User: A loop threonine on lectin BRA-3-like, from Branchiostoma floridae, is touched by two helices of my minibinder.

Target: MPVPQKIYNMSQCFVAYIMTFAVLWSTTDGMPTNKAQCPEGYTDGQFAELCFRHVRTPLPYGKAAAECDSDGGKLITDKNRAKHNYLLKRDFAMSYWVGLDDLEEENSFVWNDGEVLTDFAPFSKTYPNQQNNDCVVLSRLTDMEWLPSDCHQNFEFVCQKELLW

Starting binder: NEKKKYKKRIEKLFQKIDDLLKKSDNERLNDEMEQTIRAQKKKVKQSSSAADLKKAPQQLIKILLKFEQQVQASSSSSRRRRRRRRRRQ

Modelled complex:
């Protein structure tokens, strides 16, 4: 039996179908102690160990956030270039909520998972924040720019969770 | 150079609107949107300053987002009505 050599990322997706046979073969080797899988209702995004649930029922931002919270998820975040490029290629919806708002303090946008905004912030330069547009939409209509929008508008949304181990 | 950037942005937004109109089968909403876009195209053609052209992308994006929502609501309603008719027959 070959000694496992750091096959960390390869065992997460495609090895799942073979793991049953490998476990029967080996008693102690990198015994597959964890089977990475998405929680019920969520689909493996094949990106950064994230699971996604696309909700096609358009809702206002607050209700969309509450829907994601109801099963322990959060509205999807778009915190870095790599994830942004992934989302550009992903066919969720034409426009959808991301978990970013300035509801607590105008012009101070905060991720609803509690993390601080970084210098990666592709806000539209031609659709600037206005006083009552406190919730952020990600839209293919503008090639995935962040569009501060009225929180009472109805958009589809995506909930995210981490893969379970 | 600034005028050219805004004109290019505006043209791209008009193309996105045309693409959305092709996907919508709601004739009333499409006719209303085409009238709105015709008015916006006229405004852009008459604009002579960068400041005037700068306002157009913001207005077009607002129009696009609203239209997308209206199309989505209309399509969902149509599908539900067709399912109910088929079950009665």

What surrounds it?

Expert: That is the target's T126. Binder helix 1 also meets the target's L141, D143 and E145, while helix 3 crosses Y127, L147, F155 and S95. All structures and binding effects here are computed, not measured.

User: The binder's K5 and D19, in helix 1, make no lasting contact. Does K5→F + D19→E hold the target more tightly?

Expert: Seemingly yes, in the prediction. F5 packs against the target's T126, while E19 stays unengaged and binder K16 loses a backbone hydrogen bond to target R140. The ring may help by covering the threonine, though neither mutation is tested alone. This becomes the parent sequence.

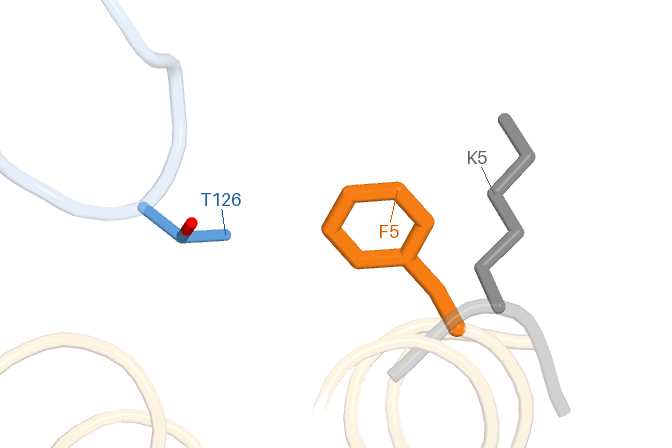
K5→F beside target T126, with the old side chain gray, the new one orange and target residues blue. These views use one predicted model apiece and draw its polar contacts as dashes; the discussion ignores those that don't recur across predictions.

User: Binder R9 bonds to the target's S124, T126 and E145, and K62 grazes Y127. L65 rests on target L147 and F155, and E68 on M94, L141 and S95, which it hydrogen-bonds. Is R9→Q + K62→E + L65→A + E68→M worth synthesizing for tighter binding?

Expert: No, it is predicted to bind far worse, and no reliable complex emerges. Losing a salt bridge, hydrophobic bulk and hydrogen bonds together could explain that.

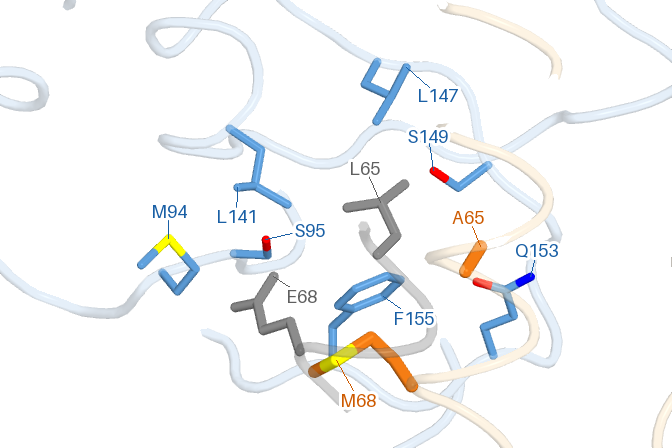
L65→A and E68→M near target M94, S95, L147 and F155.

User: Binder K16 pairs with target D143, and R87, in the tail, touches nothing steadily. How does K16→L + R87→D affect the thermodynamic favourability of binding?

Expert: It is essentially unaffected in the model, so the parent sequence stays. L16 packs on the target's M94, R140 and L141, and D87 remains free. Binder R9 picks up D143, but several contacts around target T126 go, so gains and losses may cancel.

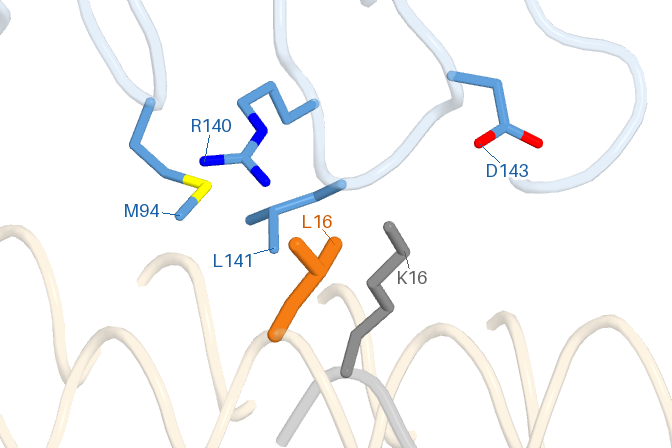
K16→L with target M94, R140, L141 and D143.

User: In helix 3, P57 and Q58 sit on the target's T126–P128 loop, E68 bonds to target S95, and Q69 to N154's backbone. Is binding enhanced by P57→K + Q58→N + E68→D + Q69→H?

Expert: No, predicted binding is greatly diminished, with no credible docking. The shorter N58 and D68 may fall short of their partners, but the cause cannot be singled out.

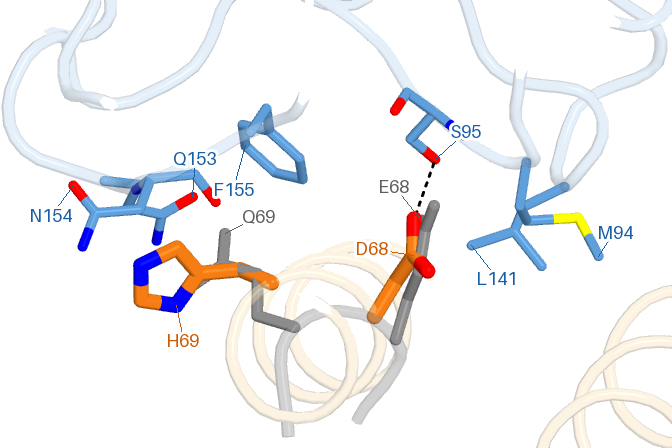
E68→D and Q69→H near target M94, S95, N154 and F155.

User: The binder's S76, S78, R87 and R88, late in helix 3, have no stable partners. Would S76→A + S78→D + R87→D + R88→D be worth keeping?

Expert: Yes, predicted binding improves, and this is the new parent sequence. A76 just brushes the target's R56 and P58, and the aspartates stay unengaged. Binder Q72 gains target F155 and backbone bonds to S95 and E156, while E68 loses its S95 bonds. The mutated residues' contacts explain little; a steadier helix or less tail repulsion might contribute.

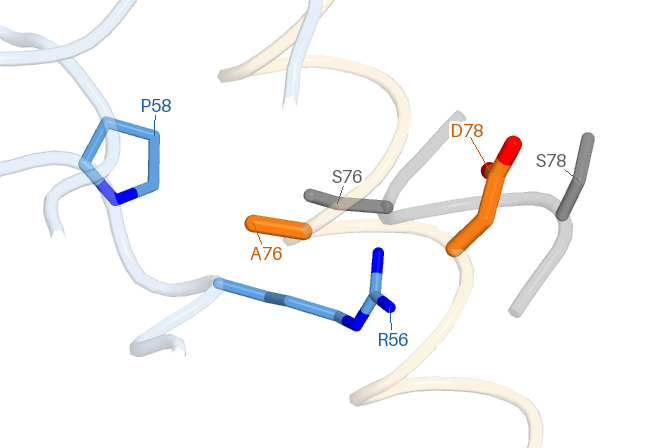
S76→A and S78→D near target R56 and P58.

User: Binder R9 bonds to target T126 and E145, and P57 packs on T126. Does R9→M + P57→E grip more tightly?

Expert: Seemingly not; its modelled grip loosens sharply. E57 hydrogen-bonds to target T126, but M9 finds no partner, and binder F5 and Q58 lose contacts with that loop. Methionine cannot form the salt bridge, which plausibly matters.

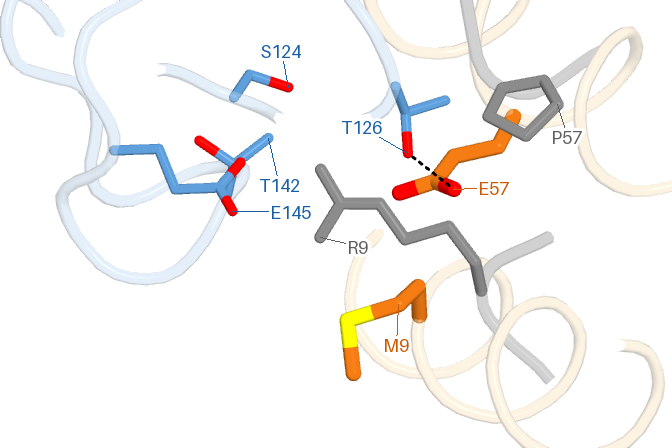
R9→M and P57→E with target S124, T126, T142 and E145.

User: Binder K12 pairs with target D143, and E68 lies against M94 and S95. Is K12→Q + E68→R worth making?

Expert: No, it probably binds much worse, as the prediction settles on no dependable pose. Glutamine gives up a salt bridge, and arginine may be too long and wrongly charged for a spot near target R140.

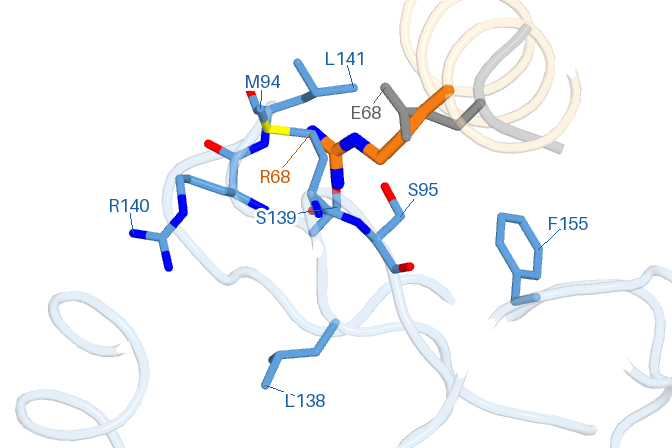
E68→R, overlaid on the parent sequence's pose, near target M94, S95, R140 and L141.

User: Binder R9 holds target T126 and E145, L20 skims L141, L65 packs on Y127, L147 and F155, and R79 bonds to R56's backbone. What does R9→N + L20→E + L65→I + R79→E do to the favourability of binding?

Expert: It goes down steeply in the prediction, leaving no trustworthy complex. Asparagine is short and neutral, and isoleucine's early branch may fit the hydrophobic patch poorly.

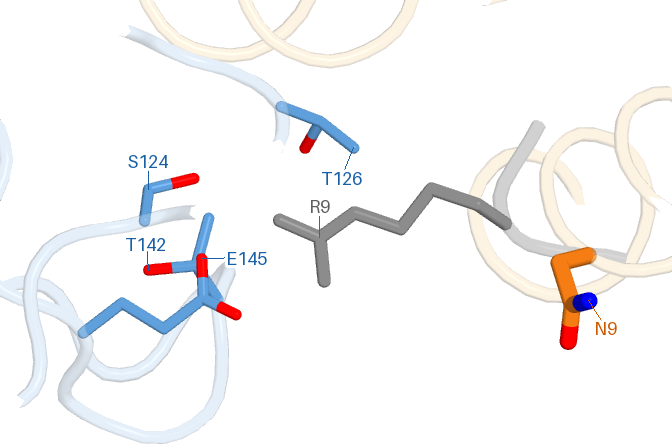
R9→N, overlaid on the parent sequence's pose, with target S124, T126, T142 and E145.

User: Take binder R9, on target T126 and E145, and R79, on target R56. Does R9→K + R79→L enhance binding?

Expert: No, computed binding is much diminished. K9 keeps the E145 salt bridge but loses the T126 hydrogen bond, and L79 leaves R56. Charge alone may not replace arginine's branched hydrogen-bonding group, though the loss at 79 could matter too.

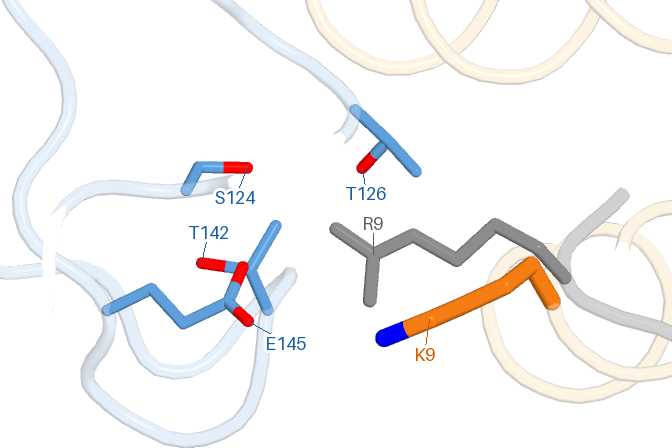
R9→K with target S124, T126, T142 and E145.

User: Binder Q59 has no steady partner, while Q72 packs on target P58, F155 and E156 and bonds to the S95 and E156 backbones. Would Q59→E + Q72→S be worth adopting?

Expert: No, predicted binding declines. E59 stays free, S72 only grazes target P58, and binder R79 lets go of target R56. Serine is probably too short to bridge those backbones.

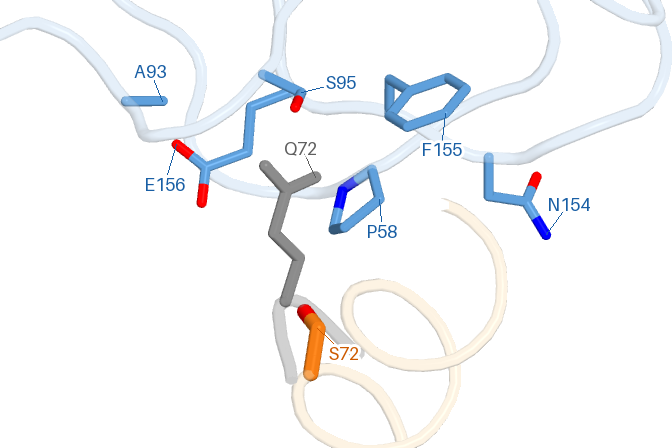
Q72→S near target P58, S95, F155 and E156.

User: Binder I61 nestles against target Y127, T142 and L147, and R9 pairs with E145. Does R9→D + I61→E hold on more tightly?

Expert: Seemingly not; its predicted grip loosens drastically, and the pose is uncertain. Aspartate would repel target E145, and glutamate would bury charge in a largely hydrophobic spot.

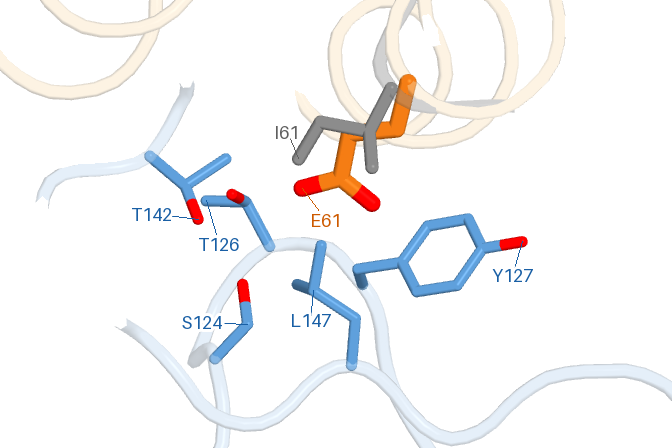
I61→E, overlaid on the parent sequence's pose, with target Y127, T142 and L147.

User: Binder L65 sits on target Y127, L147 and F155, and Q72 bonds to the S95 and E156 backbones. Is L65→M + Q72→E worth synthesizing?

Expert: No, it is expected to bind far worse, with no convincing complex. Glutamate lacks glutamine's hydrogen-bond donor and brings negative charge near target E156; methionine may also fit less snugly than leucine.

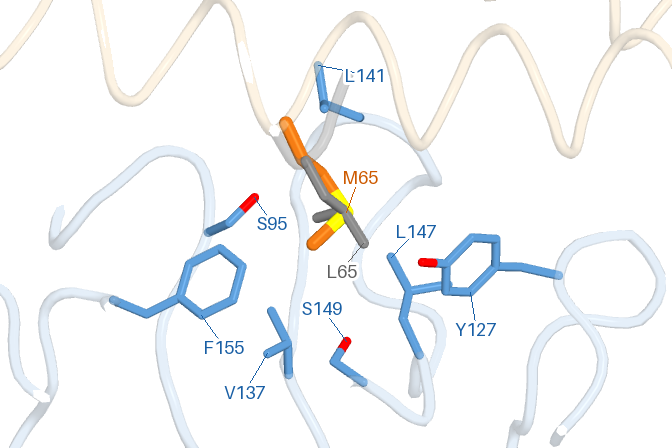
L65→M with target Y127, L141, L147 and F155.

User: Binder R9 and K16 form salt bridges with target E145 and D143, respectively. How does R9→G + K16→Q affect favourability?

Expert: It falls sharply in the model, and no reliable pose remains. Both bridges become impossible, and glycine can destabilize a helix. Since an earlier variant tolerates leucine at 16, position 9 is the likelier cause.

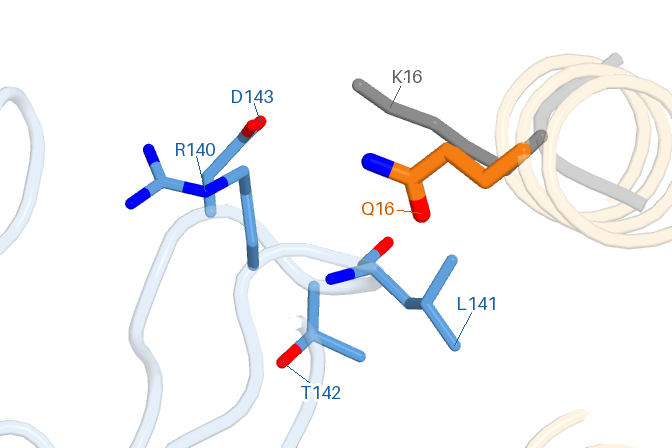
K16→Q, overlaid on the parent sequence's pose, near target R140, L141 and D143.

User: Binder F5 and R9 touch target T126, R9 also pairs with E145, and L13 grazes L141 and T142. Q69 lies along target Q153–F155, bonding to N154's backbone. Is binding enhanced by F5→Y + R9→K + L13→H + Q69→N?

Expert: No, it is predicted to be heavily diminished. Y5 loses contact, K9 merely packs on target T126, H13 skims T126 and L141, and N69 touches N154 without the hydrogen bond. These lost polar links probably contribute.

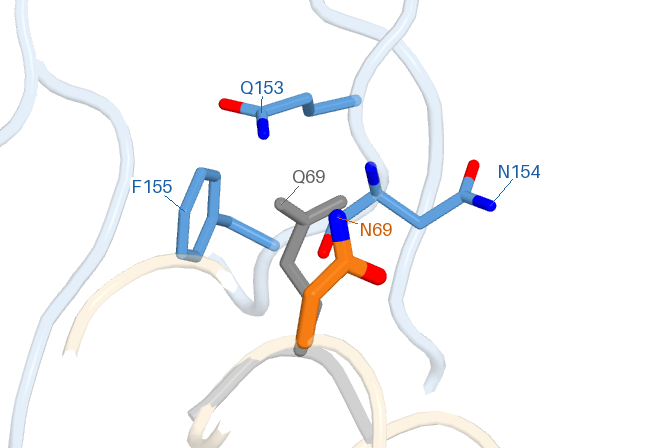
Q69→N with target Q153, N154 and F155.

User: Binder Q69 has that bond to target N154, and A73 lightly touches target P58. Would Q69→S + A73→V be worth keeping?

Expert: Yes, predicted binding improves, so both mutations are carried forward. S69 keeps the N154 backbone bond and F155 contact, while V73 packs on target P58 and N154. Binder E68 regains a bond to target S95. A smaller polar residue beside a larger hydrophobic one may let the helix seat better, though their shares are unknown.

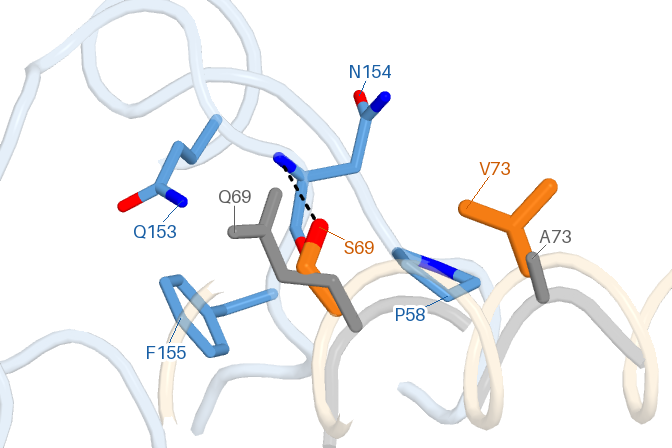
Q69→S and A73→V with target P58, Q153, N154 and F155.

User: Which design is best overall?

Expert: That last variant, predicted to bind far better than the start, with a confidently modelled interface. It carries K5→F + D19→E + Q69→S + A73→V + S76→A + S78→D + R87→D + R88→D.

Final binder: NEKKFYKKRIEKLFQKIDELLKKSDNERLNDEMEQTIRAQKKKVKQSSSAADLKKAPQQLIKILLKFESQVQVSSASDRRRRRRRRDDQ

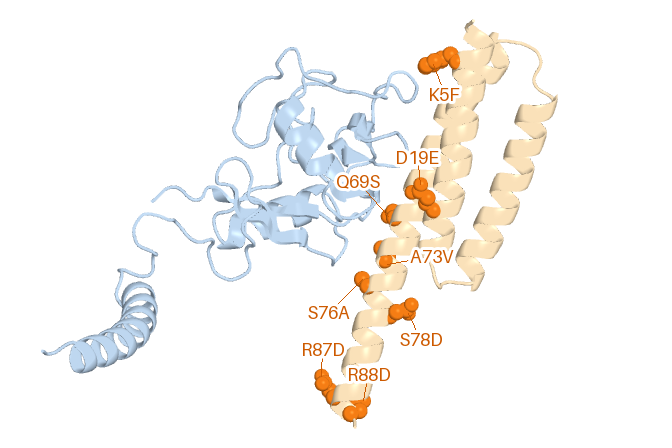
The final complex, with the target pale blue, the binder pale orange and side chains that differ from the start as orange spheres.

User: What does this target want from a binder?

Expert: The predictions favor arginine at binder position 9, linking target T126 and E145, with F5, P57 and Q58 around the same loop. They favor hydrophobic I61 and L65 on the target's Y127, L147 and F155 patch, E68 beside S95, and Q72 reaching the S95 and E156 backbones. Lysines at 12 and 16 suit target D143, although leucine at 16 seems tolerated. Serine at 69 with valine at 73 suits the edge by target N154 and P58.

They disfavor replacing R9, even with lysine, putting charge at 61, altering L65 or E68, and shortening or charging Q72. Because every variant combines mutations, each single-position preference remains an inference.